Nanobody mutations against a heavy metal-binding domain-containing protein

The binder covered a surface where helices lie beside strands and loops, mixing hydrophobic and polar side chains. The target was a heavy metal-binding domain-containing protein from Pseudomonadota, possibly a single domain of it, and the binder was a 122-residue nanobody. All structures and outcomes were computed, and none was tested experimentally.

Target sequence: MDKVLFTTENLPEGLIVKEVFGMIQVTGTVEVSNKGVIRGLLERKRNEYQEVIDSFVNSAPSEANAILGVQISTSSQQFSNGTFLYITYIGTPATIENVQA

Starting nanobody, the initial lead: QVQLQESGGGLVQAGGSLRLSCAASGTISIIITMGWYRQAPGKERELVASILVDGTTDYADSVKGRFTISRDNAKNTVYLQMNSLKPEDTAVYYCAVEVLFPSPSDPYKPYWGQGTQVTVSS

This is the structural model for those sequences.
Amino acid sequence: MDKVLFTTENLPEGLIVKEVFGMIQVTGTVEVSNKGVIRGLLERKRNEYQEVIDSFVNSAPSEANAILGVQISTSSQQFSNGTFLYITYIGTPATIENVQA
Amino acid sequence: QVQLQESGGGLVQAGGSLRLSCAASGTISIIITMGWYRQAPGKERELVASILVDGTTDYADSVKGRFTISRDNAKNTVYLQMNSLKPEDTAVYYCAVEVLFPSPSDPYKPYWGQGTQVTVSS
């Protein structure tokens, strides 16, 4: 939960990559519709999307302080009682640090 | 931030047709759902139709067979084709989108349009 996520593999000026770890991937499931009702827009009591990204961050090695090249992909499955979204986060955990810090 | 621009509402006779459009602009990662909701006087806001990023659709039972939702991912625009309109379809129609961000502090955010009036006269 204290890791910085980057959608690019190129860091902003002033940051360097010290170490790179193996790729991680997490897939979570969110019910996005039940009987035609989009969950979350009218009844936002839970943040199921946060649960997925938290699981992704927690799968990285404890020594990593960043995850690089983060990509999100989605697929969906429609059943008679609802529609479910499968959300996959992929990224490369790393240790980054300030230049000259 | 995402901004929504709705268009296409108006007054139409029963049996007629209207086409609503809603274009999303701004900083967008993945638009998970685009949808149309409506609220008639004295009633709660209800889902009319939704469409997922992969084109999967859901419709309220009251509009199935009459309304068609579609989206143009290149333009980040959602459409609602409303055919065989009935007086019961009279409502303010709202565009809504759900956007997913790769951000641990706010990975999900819904956005609402200001609404457009649809009035179906008998």

Residues were numbered sequentially along each chain, not by an antibody scheme. Mutations always refer to the binder.

Candidate 1. Consider T56S+D58T in CDR2: predicted affinity fell relative to the current lead. Binder Thr56 had hydrogen-bonded to target Ser76 and rested against Gln78, whereas serine only grazed Ser76. Replacing binder Asp58 cost a hydrogen bond to target Ser33. A new salt bridge from binder Glu98 to target Arg44 apparently did not compensate, and the lead was unchanged.

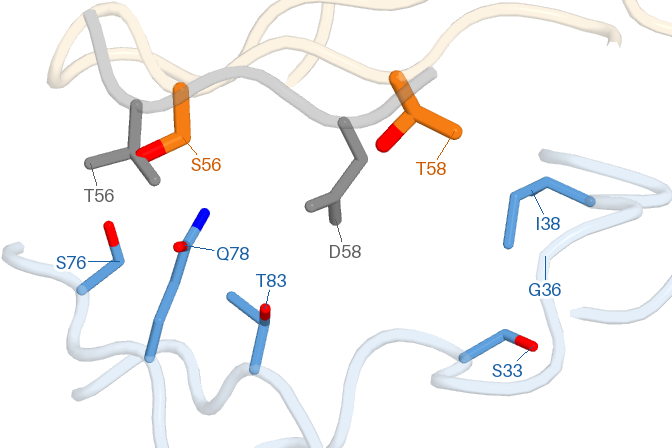
D58T and T56S near target Ser33, Ser76 and Gln78, with old side chains gray, new ones orange and target residues blue. Here and below, any dashes link polar atoms that lie close in one sampled model; the description keeps to bonds found in a majority of the models.

Candidate 2. For D58E+Y108E, predicted binding worsened sharply, and the pair was dropped. Binder Asp58 had hydrogen-bonded to target Ser33, and Tyr108 in CDR3 had lain against target Tyr49. The variant could not be placed reliably. Exchanging an aromatic ring for a charge was a plausible cause, though the longer acid at 58 may have contributed.

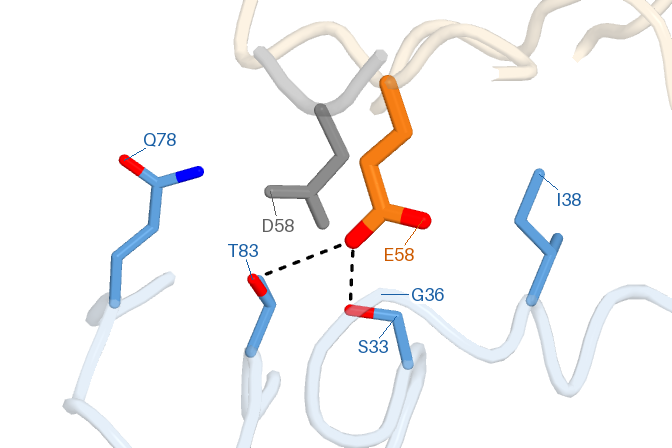
D58E with target Ser33, Ile38 and Gln78.

Candidate 3. With D54L+S105N, the binder was predicted to hold the target far less firmly. Asp54 in CDR2 had hydrogen-bonded to target Ser76, which a leucine side chain cannot do, while Ser105 in CDR3 had only brushed target Gln50. That made position 54 the likelier cause, but no dependable complex emerged to check this. Neither mutation was kept.

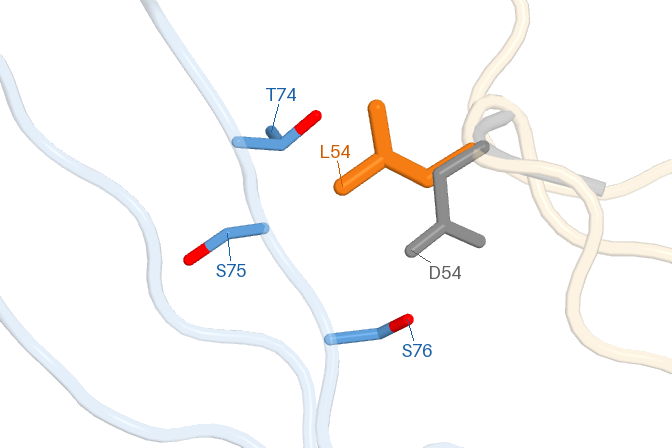
D54L near target Thr74, Ser75 and Ser76, with the variant overlaid on the earlier design's pose.

Candidate 4. T56S+P107V lowered predicted affinity and was set aside. Valine preserved the contacts that CDR3 Pro107 had made with Gln50 and Ile53 on a target helix, and binder Tyr108 gained a backbone hydrogen bond to target Arg46. Binder Ser56, however, kept neither of threonine's partners, target Ser76 and Gln78. Both serine variants had now weakened this contact, although neither isolated the mutation.

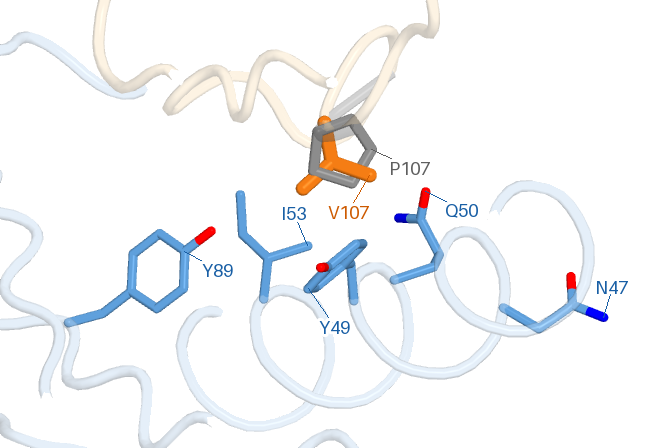
P107V with target Tyr49, Gln50 and Ile53.

Candidate 5. For S103G+S105G in CDR3, modelled binding worsened, and the current lead stayed. The serines had made only glancing contact with target Ile53 and Gln50, respectively, so lost contacts explained little. The variant's placement was uncertain. Two glycines may have loosened the loop that presented binder Pro102, Pro104 and Pro107.

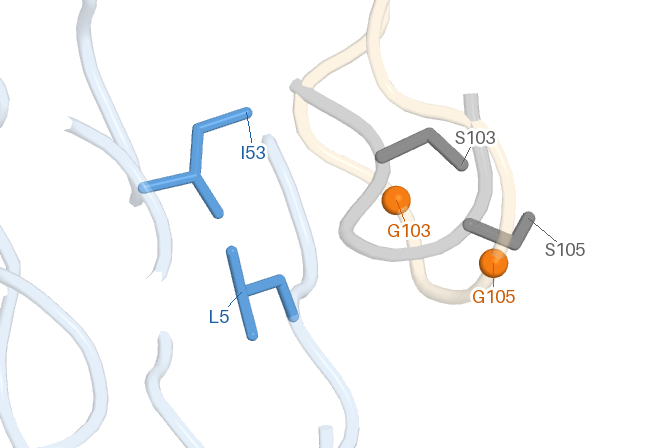
S103G and S105G with target Leu5 and Ile53.

Candidate 6. With L100G, the binder was expected to grip much less firmly, and it was rejected. Leu100 in CDR3 had nestled against target Tyr49, Ile72 and Ile87, a hydrophobic patch spanning helix and strands. The glycine variant had no reliable pose. This single mutation showed that the position mattered, probably because the patch needed a nonpolar side chain to cover it.

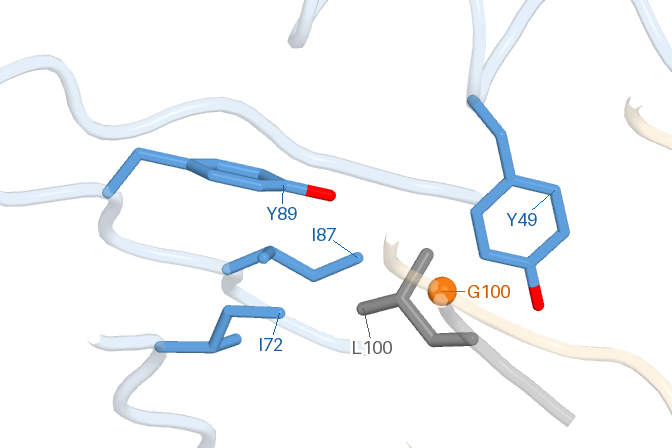
L100G with target Tyr49, Ile72, Ile87 and Tyr89.

Candidate 7. Consider S50N+E98D: predicted affinity dropped steeply, leaving the lead in place. Ser50 in CDR2 had touched target Ile38, and Glu98 in CDR3 had lain along target Leu41. Asparagine adds polar bulk, and aspartate offers less carbon chain for packing. Either could have suited a hydrophobic neighbor poorly, but without a trustworthy pose the cause remained open.

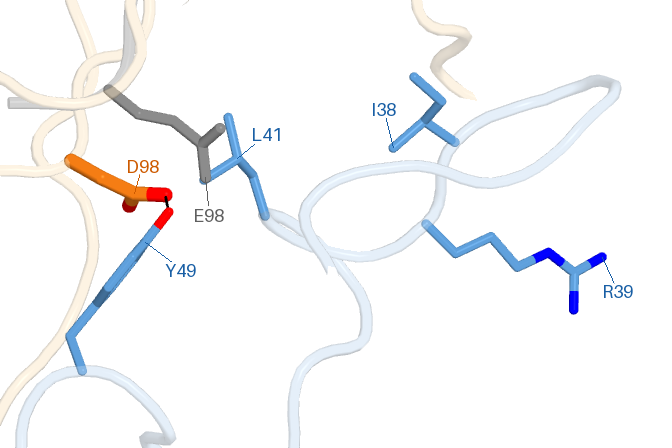
E98D with target Ile38, Leu41 and Tyr49.

Candidate 8. For D54F+L100S, computed binding was far worse, and both mutations were discarded. No convincing complex was obtained. Phenylalanine could not replace the hydrogen bond from binder Asp54 to target Ser76, and small, polar serine was a poor substitute for leucine against target Tyr49, Ile72 and Ile87. Both echoed earlier losses, but their shares could not be separated.

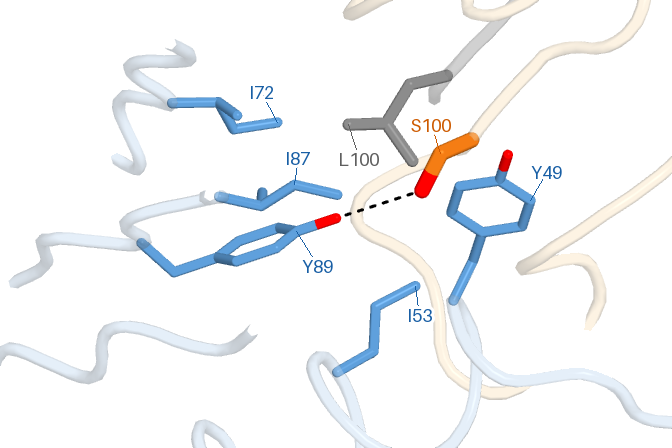
L100S with target Tyr49, Ile72 and Ile87.

Candidate 9. With A96Y+Y108F in CDR3, the binder was predicted to hold the target far more firmly, and it became the current lead. Binder Tyr108 had packed against target Tyr49, whereas phenylalanine also reached Leu42 and Arg46. Position 96 remained marginal, grazing target Leu42 instead of Leu41, and framework Leu47 lost target Ile38. Removing the hydroxyl may have let the ring settle better against the helical surface, but neither mutation was tried alone.

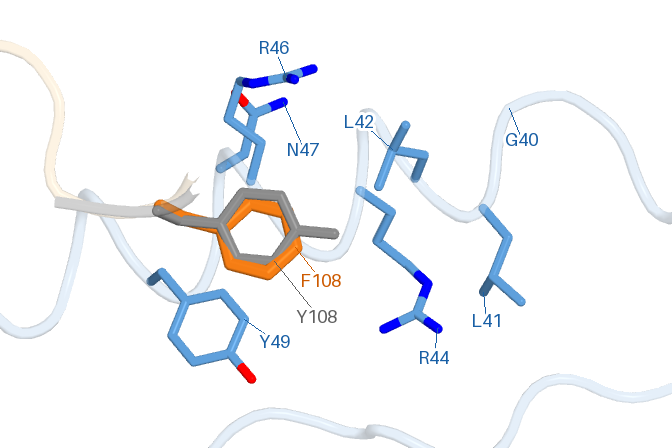
Y108F with target Leu42, Arg46 and Tyr49.

Candidate 10. D58T+S105L greatly lowered predicted affinity and was not carried forward. Binder Thr58 sat against target Asn34, which aspartate had only skimmed in the current lead. Binder Leu105 lost serine's faint contact with target Gln50, and neighboring Pro104 came away from target Val57. A disturbed CDR3 tip or the missing charge at 58 might have mattered, but these modest shifts did not explain so large a loss.

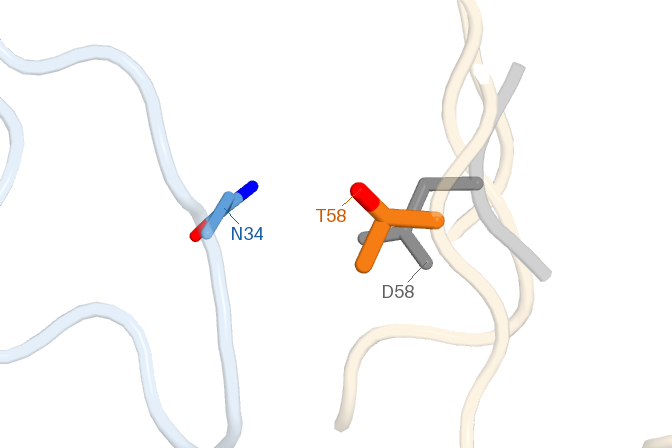
D58T with target Asn34.

Candidate 11. For I30M in CDR1, predicted binding worsened greatly, so isoleucine stayed. It had packed against Ile72 on a target strand, whereas methionine barely reached Thr74. Binder Leu100 also lost target Ile87 and Pro102 lost target Thr7, although Pro107 gained target Tyr49. Hydrophobicity alone was evidently insufficient: the compact, branched isoleucine may also have helped seat CDR3.

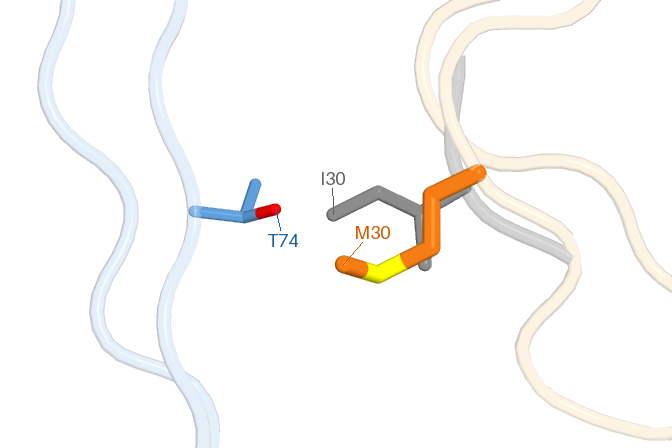
I30M with target Thr74, with the old binder overlaid on the new pose.

Candidate 12. With D54Q+P110D, the modelled hold was weaker, and the lead stood. Binder Gln54 traded aspartate's hydrogen bond to target Ser76 for bonds to the backbone and side chain of Thr74, and also touched Ser75. In CDR3, Asp110 formed a salt bridge with target Arg46 in place of proline's packing against Leu42. Binder Tyr37 and Asp58 gained contact with target Val37 and Asn34, but Thr56 lost its bond to target Ser76. The new polar interactions, which carry a desolvation cost, apparently did not repay the losses.

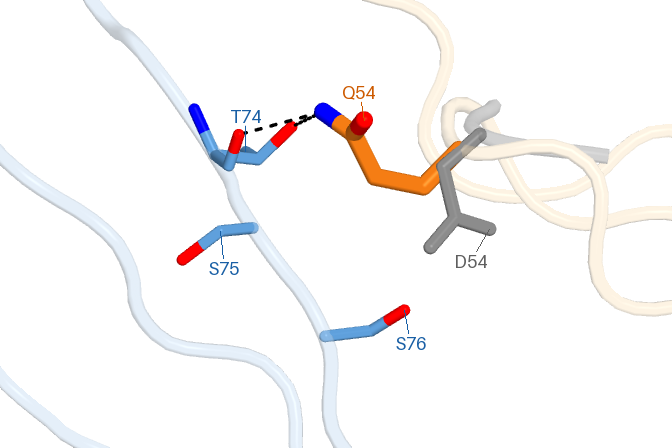
D54Q with target Thr74, Ser75 and Ser76.

Candidate 13. Consider F108E+P110F: predicted affinity fell far below that of the current lead, which was retained. Binder Phe108 had covered target Leu42, Arg46 and Tyr49, with Pro110 also against Leu42. The variant's position could not be established. Glutamate at 108 had now accompanied two large losses despite the basic target residues nearby, suggesting that a ring mattered more than a complementary charge, though it was never tried alone.

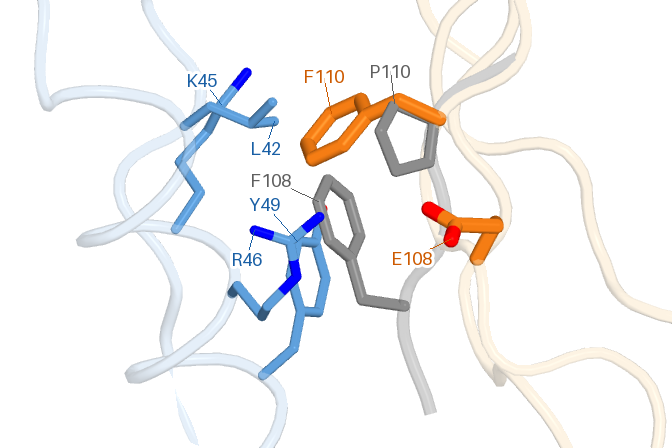
F108E and P110F near target Leu42, Lys45, Arg46 and Tyr49, with the variant overlaid on the earlier design's pose.

Candidate 14. For T56I, predicted binding improved, giving a new lead. Isoleucine gave up threonine's hydrogen bond to target Ser76 but packed against both Ser76 and Gln78. Binder Asp54 gained a hydrogen bond to the backbone of target Ser76, and Pro102 gained contact with target Ile72. Together with the serine variants, this suggested that branched, nonpolar bulk served position 56 better than a hydroxyl, even against polar strand residues.

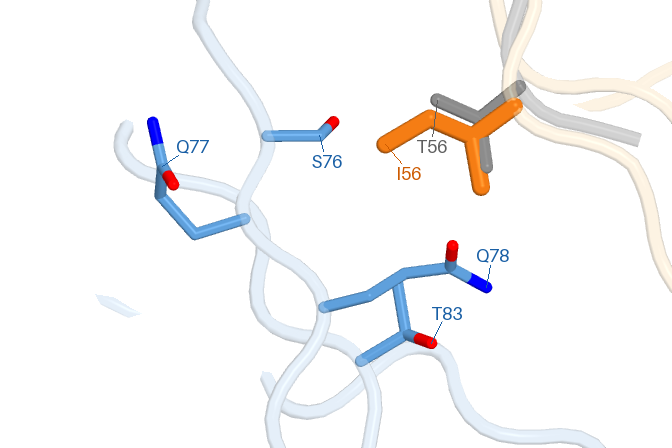
T56I with target Ser76, Gln78 and Thr83.

Candidate 15. With L100V+F108W, the binder was predicted to hold the target more firmly, and it took over as the current lead. Valine retained leucine's contacts with target Tyr49, Ile72 and Ile87. Tryptophan covered target Leu42, Lys45, Arg46 and Tyr49, as phenylalanine had in the preceding lead, and framework Arg45 gained target Ile38. A broader ring and a smaller aliphatic side chain may have fitted more snugly together, but the unchanged partners did not reveal which mutation helped.

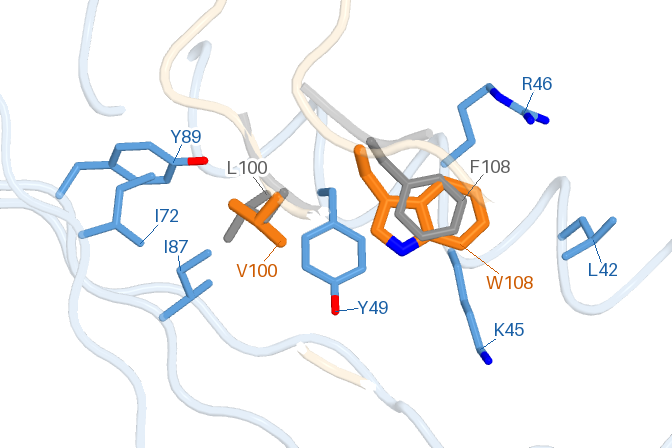
L100V and F108W with target Leu42, Lys45, Arg46, Tyr49, Ile72 and Ile87.

Candidate 16. L52I+T57Y in CDR2 left predicted affinity about the same and was not adopted. Isoleucine kept leucine's contact with target Val32, while tyrosine found no lasting partner where threonine had brushed target Gln78. Binder Ser50 gained a hydrogen bond to target Asn34 and Ile56 reached target Thr83, but binder Arg45 lost target Ile38. These small changes may have offset one another.

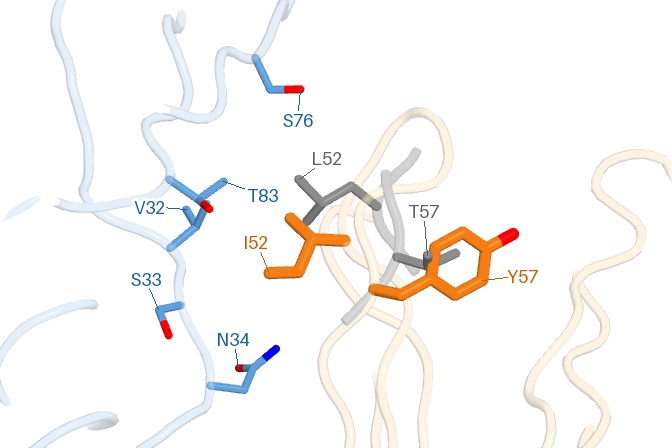
L52I and T57Y with target Val32, Asn34 and Ser76.

The best design overall was candidate 15, which differed from the start by T56I+A96Y+L100V+Y108W. It was predicted to bind far better than the starting nanobody, with a confidently modelled interface.

Final sequence: QVQLQESGGGLVQAGGSLRLSCAASGTISIIITMGWYRQAPGKERELVASILVDGITDYADSVKGRFTISRDNAKNTVYLQMNSLKPEDTAVYYCYVEVVFPSPSDPWKPYWGQGTQVTVSS

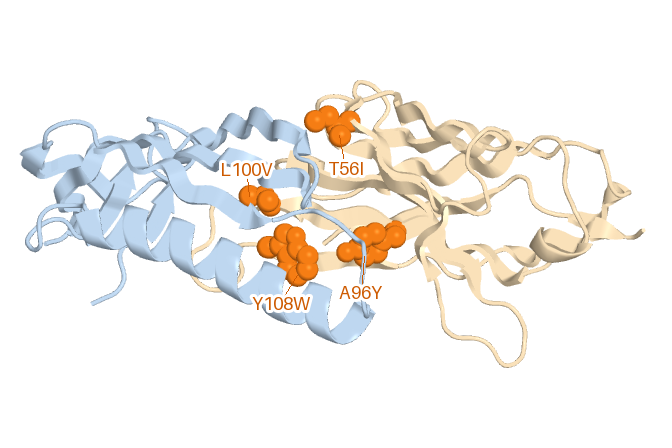
The whole final complex, with the target pale blue, the binder pale orange and side chains that differ from the start as orange spheres.

For this target, the predictions favored close hydrophobic packing, mostly from CDR3. Binder position 100 suited an aliphatic residue, valine or leucine, against target Tyr49, Ile72 and Ile87. Position 108 suited an aromatic ring, tryptophan in the best design, across target Leu42, Lys45, Arg46 and Tyr49. Binder Pro102, Pro104 and Pro107 extended the contact over target Leu5, Thr7, Gln50, Ile53 and Val57, while Tyr96 and Pro110 met target Leu42. Outside CDR3, isoleucine was favored at 30 against target Ile72 and at 56 against target Ser76 and Gln78, and either leucine or isoleucine served at 52 against target Val32.

The favored design also kept binder Asp54 hydrogen-bonded to target Ser76, with salt bridges from binder Asp58 to target Lys35 and from binder Glu98 to target Lys45. The predictions argued most directly against glycine at 100 and methionine at 30. On the weaker evidence of paired mutations, they also disfavored serine at 56 or 100, glutamate at 108, glycines at the CDR3 tip, and replacing the acids at 54, 58 and 98.